Q: The target is a putative salivary secreted protein from Ornithodoros.

Target sequence: MKSLLAIVLLIVVCDAYEEPDSYLGRLEECSSGPEHKFDTLVAPACSGEDCFAFPGGYFHLIFSGKNRGEHYTGVSAWAHIQGIDHPEDAFYYSSGCQDDWTSYPCVAKPNENINGRLAIKFPEGFKKGLTRIILQIDGVGCGMMYIRVGSLSLK

Starting binder: MSIPFPLKSFADEKFKGYKVLLFTGQEGNILIILTTAKGKKFIFEVEKDGDRLYAYLVDEDDDEELIASVPAEEDNLEKLIDEVADYVEENL

Folding the sequences together gives this model.
């Protein structure tokens, strides 16, 4: 799989808008086990493997998965976000199951297909660069992806 | 209103072969960056003001030119993208 190694997409943007070099985010399974993986994970700020976020903005995610267990499970989302070159720039995201930007079932039956959406708000002071997101949705899946945090410099 | 997901969906469909990036700012404004196959870039900002959505072309000096306006309803998001696409086609 071509994920972390070879694809460097240089996005040339006018001086009023600057993005870092694209680092492709491919979701990998977390250490929580192979049975806890998403079926899909998509972001509007991604094109192919090129994914971007901006400080002060929302990084949207749309997911699908399935409760592969034999019991009902609660569904809750959390993430750990950390700058690779600035590890002190880290934060946790968590959400309730329903609000204006977040929508997913609060519980899942065995073998229930689950679809939902999230929005991770990046702090205004988050530093630019390669950034790791570890996303876990209890009862559904876990994934890790790399994105680039850039600046939006529209005068 | 859940504008970013349908808007991205319509843009991906309309601009097949382009690179399409969509971002949301803290006030809910939306930035769409289109890169053509030849590398030309267009930057559009979509914002809601009152009962309408406005799409602006953003130039290198951050000046904005109104390109399209539709009622702020989900049924009109495809129309907004269609109007943006007309502009892009005329300015390739």
């Amino acid at each position: 799989m071509k994920s972390l190694l070879a694809i460097v997409l240089l996005i040339v943007v006018c001086d009023a808008y600057e993005e870092p070099d694209s680092y492709l985010g491919r979701l990998e399974e977390c250490s929580s086990g192979p049975e806890h993986k998403f079926d899909t994970l998509v972001a509007p700020a991604c094109s192919g493997e090129d994914c971007f976020a901006f400080p002060g903005g929302y990084f949207h995610l749309i997911f699908s998965g399935k409760n592969r267990g034999e019991h009902y499970t609660g569904v809750s989302a959390w993430a750990h976000i950390q700058g690779i070159d600035h590890p002190e720039d880290a934060f946790y995201y968590s959400s309730g199951c329903q609000d204006d930007w977040t929508s997913y079932p609060c519980v899942a039956k065995p073998n229930e297909n689950i679809n939902g959406r999230l929005a991770i708000k990046f702090p205004e002071g988050f530093k630019k660069g390669l950034t790791r997101i570890i996303l876990q949705i209890d009862g559904v899946g876990c994934g890790m992806m790399y994105i680039r945090v850039g600046s939006l410099s529209l005068k | 209103m859940s504008i970013p997901f349908p808007l991205k969906s319509f843009a991906d469909e309309k601009f097949k072969g382009y690179k399409v990036l969509l971002f949301t700012g803290q006030e809910g404004n939306i930035l769409i960056i289109l890169t053509t196959a030849k590398g030309k870039k267009f930057i559009f900002e979509v914002e809601k003001d009152g009962d309408r959505l406005y799409a602006y072309l953003v130039d290198e000096d951050d000046d904005e030119e109104l390109i399209a306006s539709v009622p702020a309803e989900e049924d009109n998001l495809e129309k907004l993208i269609d109007e943006v696409a007309d502009y892009v086609e005329e300015n390739l």

A: All structures and binding outcomes here are computed, and would need experiments to confirm them.

Q: Binder Leu21, on the first strand, touches target Cys46, Ser47 and Phe52, while binder Phe23, in the following loop, meets target Ala45, Phe52 and Phe54. How does L21I/F23P affect the thermodynamic favourability of binding?

A: It is predicted to rise sharply, and this mutant becomes the incumbent. Ile21 lies against target Ala45, Cys46 and Ser47, and Pro23 against both phenylalanines. The binder shifts, gaining contacts through its first helix but losing hydrogen bonds to target His60 and Gly56. Isoleucine favours strands and proline may stiffen the loop, though this pair alone cannot apportion credit.

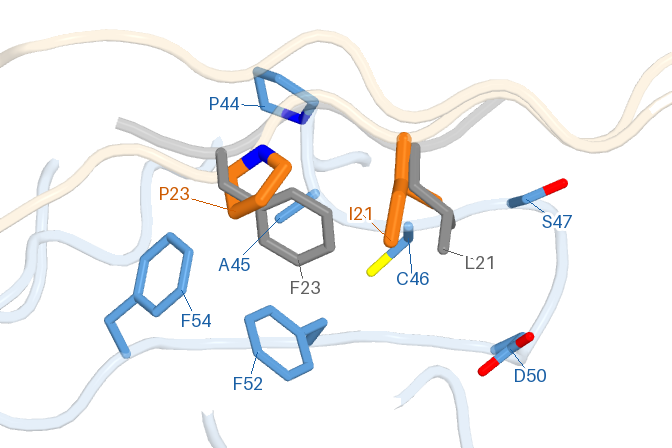
L21I/F23P, with old side chains in gray, new ones in orange and target residues, including Ala45, Phe52 and Phe54, in blue. Each close-up shows one of several predicted models, with close polar atoms joined by dashes; the text goes by what most predictions agree on, which may be fewer bonds.

Q: Binder Val20, on the first strand, only grazes target Cys46 and Ser47. What verdict would you give V20M?

A: Very unfavourable; predicted binding drops steeply. The mutant cannot be placed reliably on the target, so contacts offer no explanation. A short, branched side chain may support this strand better.

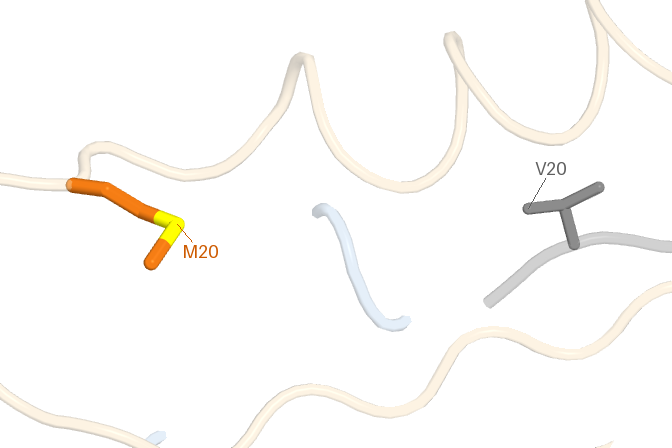
V20M, with the mutant laid onto the incumbent's pose.

Q: Binder loop residue Gln26 touches target Gly56 and Glu124. I need a binder at least as good as the incumbent. Does Q26P clear that bar?

A: Yes, it is predicted to surpass it, and it is carried forward. Pro26 rests against target Gly56 and Gly57, and binder Thr24 regains its hydrogen bond to target His60. Glycines leave the backbone exposed, and a proline ring probably fits against it while steadying the binder's loop.

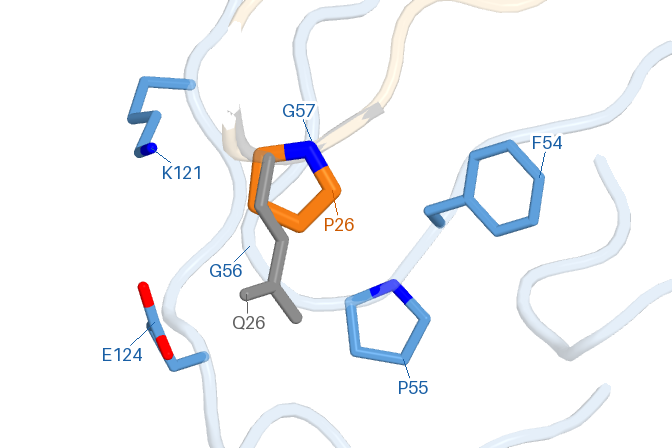
Q26P near target Gly56, Gly57 and Glu124.

Q: Binder Pro26 now meets those glycines, and binder Ile43, on the third strand, touches target Leu154. What happens when the binder carries P26N/I43M?

A: Modelled binding deteriorates badly. Asn26 touches only target Gly56, while Met43 still reaches Leu154. Both new residues are more flexible, which may be costly, but their effects cannot be separated.

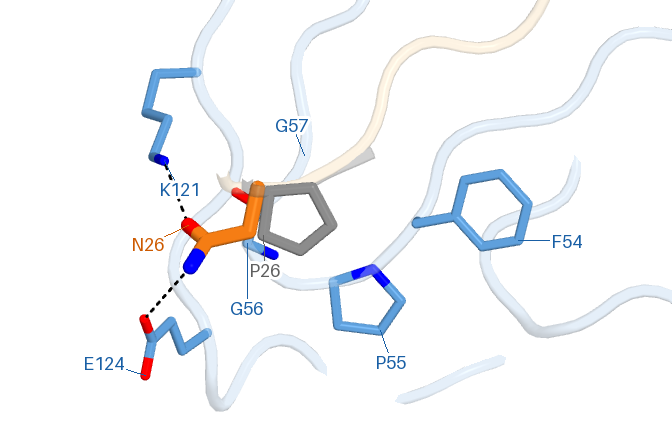
P26N near target Pro55, Gly56 and Gly57.

Q: Binder Ile33, on the second strand, contacts target Leu152. What happens to binding in the I33V mutant?

A: It is expected to go up, making this the new incumbent. Val33 only brushes Leu152, but binder Ile43 gains contact with target Leu152 and Ser153. Removing a methyl group may let the target's tail settle against the neighbouring strand.

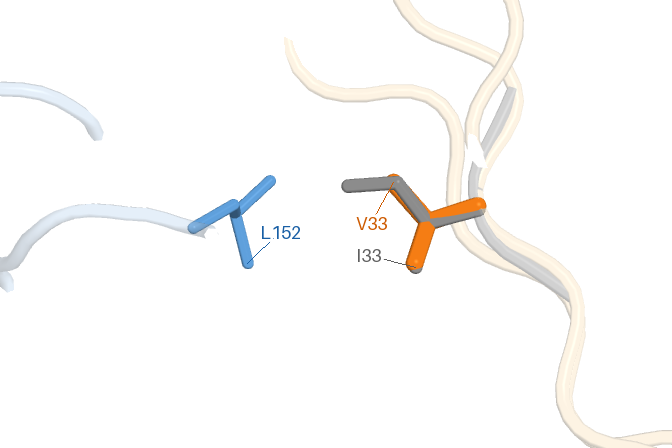
I33V beside target Leu152.

Q: Binder loop residue Leu22 lies against target Pro44, and their backbones share a hydrogen bond. How does L22F affect the favourability of binding?

A: It falls greatly in the prediction. Phe22 keeps both interactions, but the binder shifts. Its N-terminal contacts are lost: Ser2 leaves target Arg117, and Pro4 leaves target Pro44 and His60. The larger ring may not fit the earlier arrangement.

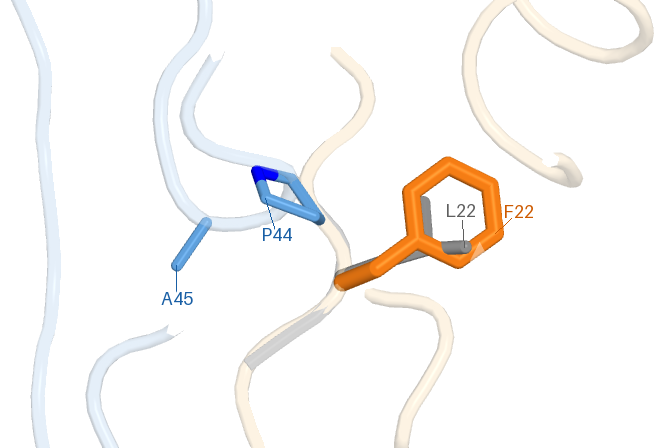
L22F near target Pro44 and Ala45, with the incumbent laid onto the new pose.

Q: Binder Lys8, in the first helix, touches target Pro44 and hydrogen-bonds to the backbone of Cys46. Binder Leu31, on the second strand, meets target Phe54. What is your verdict on K8A/L31D?

A: Very unfavourable; computed binding goes far down. No dependable bound arrangement emerges. Alanine cannot make lysine's hydrogen bond, and aspartate would put a charge beside a nonpolar ring, so either could be responsible.

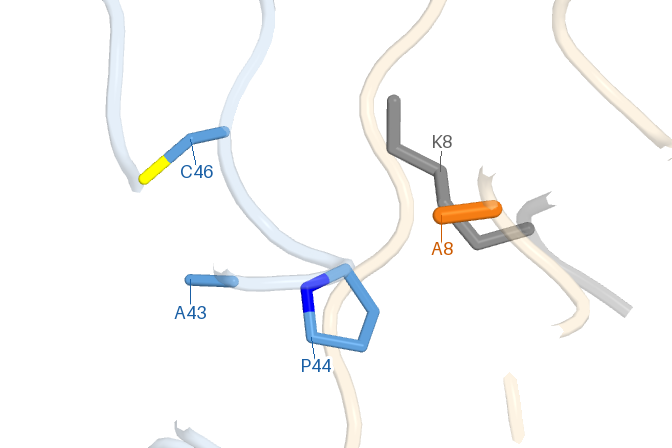
K8A laid onto the incumbent's pose, near target Ala43, Pro44 and Cys46.

Q: K8F alone replaces that lysine, the partner of target Pro44 and Cys46. Does it at least match the incumbent?

A: No, it is predicted to fall far short. Phe8 touches target Pro44 and His60, but the hydrogen bond and the binder's N-terminal contacts disappear. Nonpolar bulk seems a poor replacement for an amine that reaches the target's backbone.

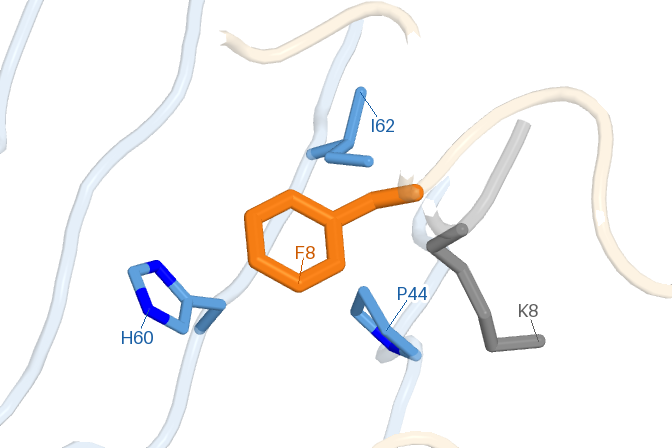
K8F near target Pro44, His60 and Ile62, with the incumbent laid onto the new pose.

Q: Binder loop residue Glu60 touches target Leu154 and Lys155. What happens when it changes along with binder Lys8, in K8Y/E60M?

A: Predicted binding deteriorates sharply. Tyr8 touches target Pro44 without bonding to Cys46, and Met60 finds no lasting partner. The binder shifts and loses its N-terminal contacts. This fits an aromatic ring being unsuitable at position 8, though E60M may contribute.

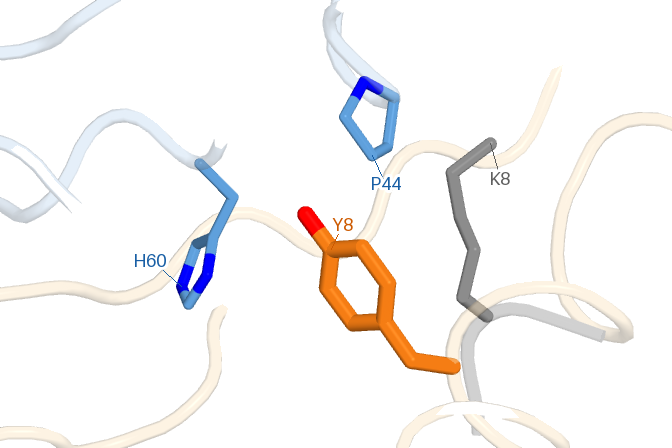
K8Y near target Pro44 and His60, with the incumbent laid onto the new pose.

Q: Binder loop residue Thr24 sits against target Tyr58 and His60, pairing backbones with the former and hydrogen-bonding to the latter. Binder Ile43 spans target Leu152, Ser153 and Leu154. What happens to binding in T24V/I43E?

A: It is expected to fall a long way. Val24 keeps both neighbours and the backbone pairing but loses the His60 bond, and Glu43 reaches only Leu154. The binder shifts, its Pro6 taking over from Pro4. The missing hydroxyl or the new charge near leucines could be to blame.

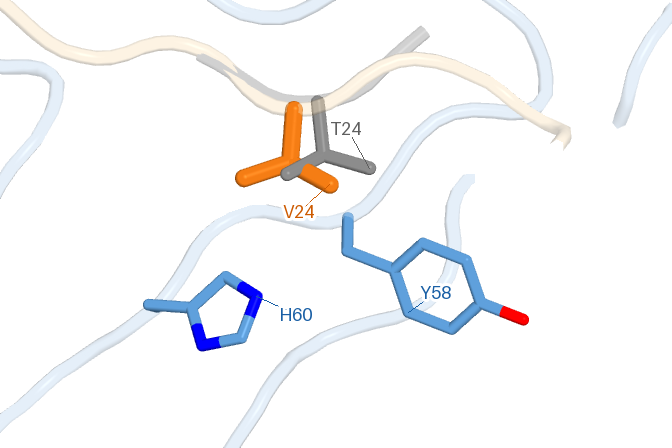
T24V near target Tyr58 and His60, with the incumbent laid onto the new pose.

Q: Binder Pro26 meets target Gly56 and Gly57, and binder Glu60 meets target Leu154 and Lys155. How does P26A/E60R affect the favourability of binding?

A: It is computed to go down. Ala26 retains only Gly56 and Arg60 only Leu154, and the binder's N-terminal contacts go. A looser loop and repulsion from Lys155 are both plausible causes.

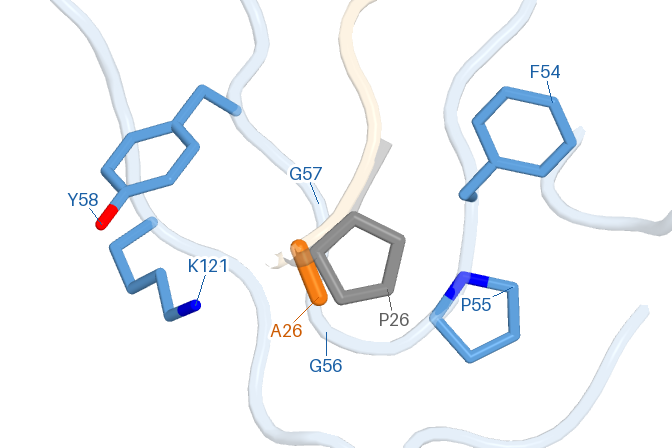
P26A near target Gly56, Gly57 and Tyr58.

Q: Binder Pro23 lies against target Phe52 and Phe54. What verdict would you give P23F, which restores the starting residue?

A: Very unfavourable; modelled binding drops heavily. Phe23 touches target Phe54 and Leu152 but not Phe52. Binder Ile3 and Leu22 gain interactions, while Ser2 and Pro4 lose theirs. This isolates proline's value in the incumbent, probably a matter of compact shape and a constrained backbone.

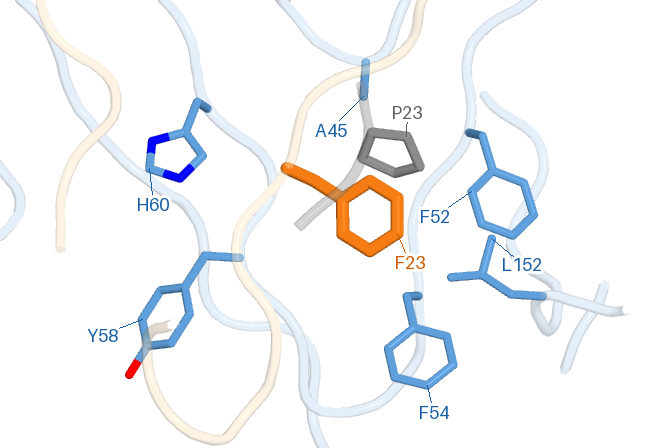
P23F near target Phe52, Phe54 and Leu152.

Q: Binder Ser2, just ahead of the first helix, touches target Arg117. Is S2D at least as good as the incumbent?

A: No, its predicted binding falls short. Although aspartate could attract arginine, Asp2 makes no stable contact, and binder Pro4 and Phe5 both leave target Pro44. The substitution may unsettle how the helix sits.

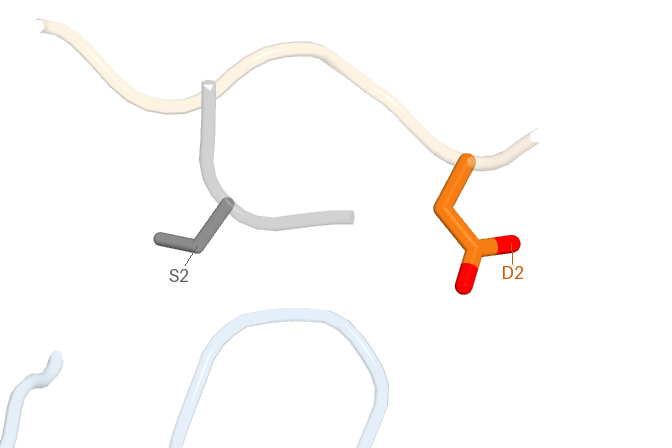
S2D, with the incumbent laid onto the new pose.

Q: Binder Ile21 now nestles among target Ala45, Cys46, Ser47 and Phe52. What happens when the binder carries I21D?

A: Binding is predicted to deteriorate severely, and the binder's placement becomes uncertain. Aspartate probably pays to shed water in this largely nonpolar site, and nearby target Asp50 may repel it.

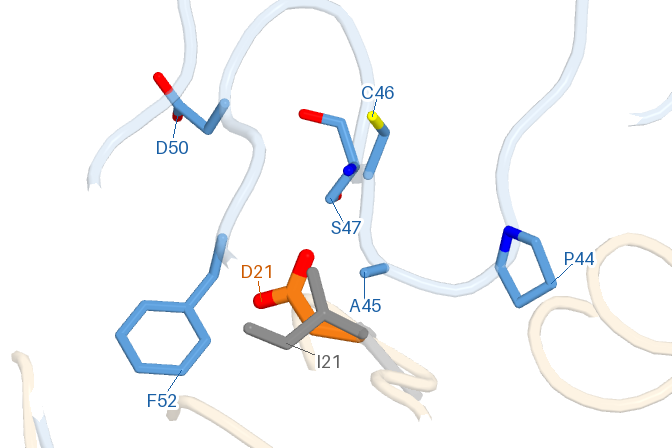
I21D laid onto the incumbent's pose, near target Ala45, Asp50 and Phe52.

Q: E60S changes only the binder glutamate beside target Leu154 and Lys155. What happens to binding?

A: It is expected to go down. Ser60 keeps Leu154 but loses Lys155, and binder Pro6 gains contacts as Ser2 and Pro4 lose theirs. Glutamate's length and charge may suit the lysine, although no salt bridge is modelled.

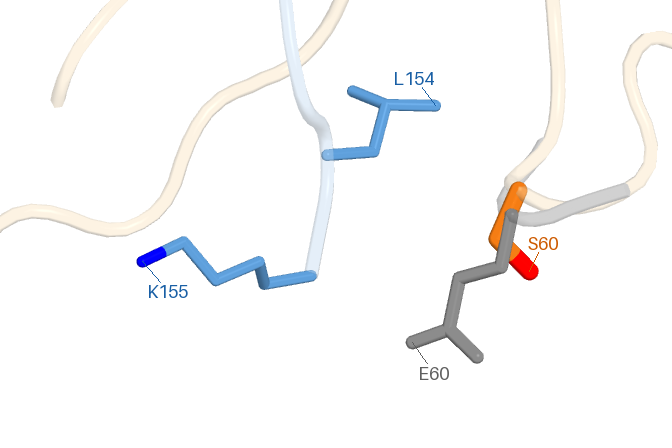
E60S beside target Leu154 and Lys155.

Q: Binder Ile43 lies along target Leu152, Ser153 and Leu154. How does I43S affect the favourability of binding?

A: It goes down in the prediction. Ser43 has no persistent partner, and the contacts around the binder's first helix rearrange. Serine is probably too small and polar to hold the target's leucines.

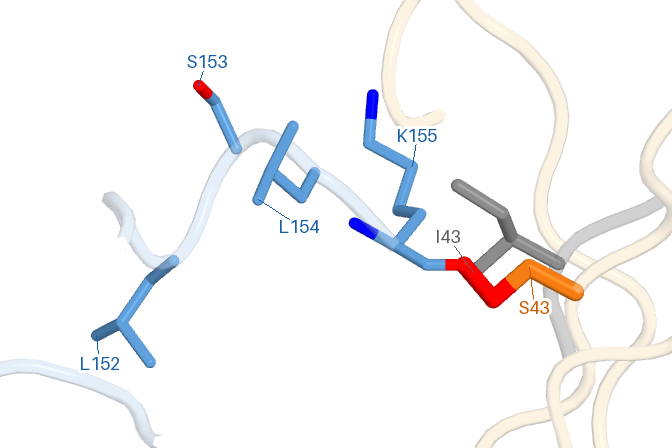
I43S near target Leu152, Ser153 and Leu154.

Q: Binder Ile21 touches target Ala45 through Ser47 and Phe52, while binder Thr24 bonds to target Tyr58 and His60. What is your verdict on I21H/T24Y?

A: Very unfavourable; predicted binding falls steeply. With no trustworthy placement, the new contacts are unknown. Histidine may be too polar for its site, or tyrosine too large for its own.

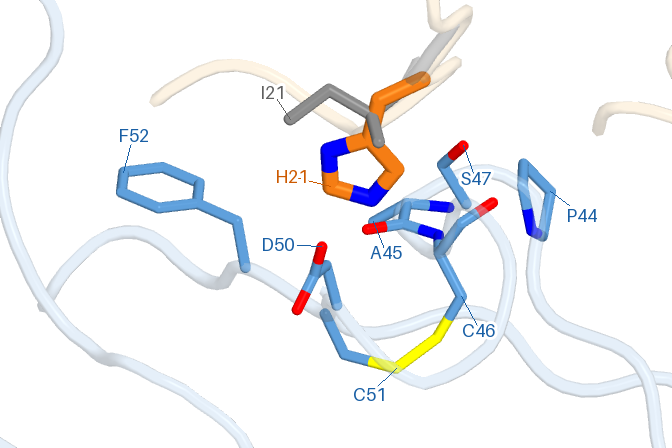
I21H laid onto the incumbent's pose, near target Ala45, Cys46 and Phe52.

Q: Which design ranks best overall?

A: The one carrying L21I/F23P/Q26P/I33V. It is predicted to bind far better than the start, with a confidently modelled interface.

Its sequence: MSIPFPLKSFADEKFKGYKVILPTGPEGNILIVLTTAKGKKFIFEVEKDGDRLYAYLVDEDDDEELIASVPAEEDNLEKLIDEVADYVEENL

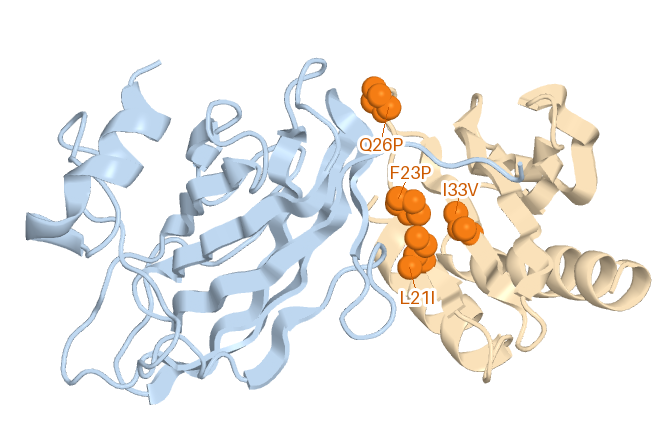
The final complex, with the target pale blue, the binder pale orange and side chains that differ from the start as orange spheres.

Q: What does this target want from a binder?

A: The predictions favour compact side chains along the binder's first strand and following loop: Val20, Ile21 against target Ala45 through Ser47, Pro23 against target Phe52 and Phe54, and Pro26 over target Gly56 and Gly57. Binder Leu22 and Thr24 pair with the target's backbone, and Thr24 also bonds to target His60, though its contribution is never isolated.

On one flank, they favour keeping binder Ser2, Pro4 and Phe5 around target Pro44, His60 and Arg117, with binder Lys8 donating a hydrogen bond to target Cys46. On the other, the target's tail appears to prefer a small Val33, a nonpolar Ile43 and a long, acidic Glu60 on the binder. Binder Lys19 forms a modelled salt bridge with target Asp50, but its importance is untested.

The predictions argue against methionine at binder position 20, aromatic rings at 8, 22 and 23, aspartate at 2 and 21, and trimming 43 or 60 to serine.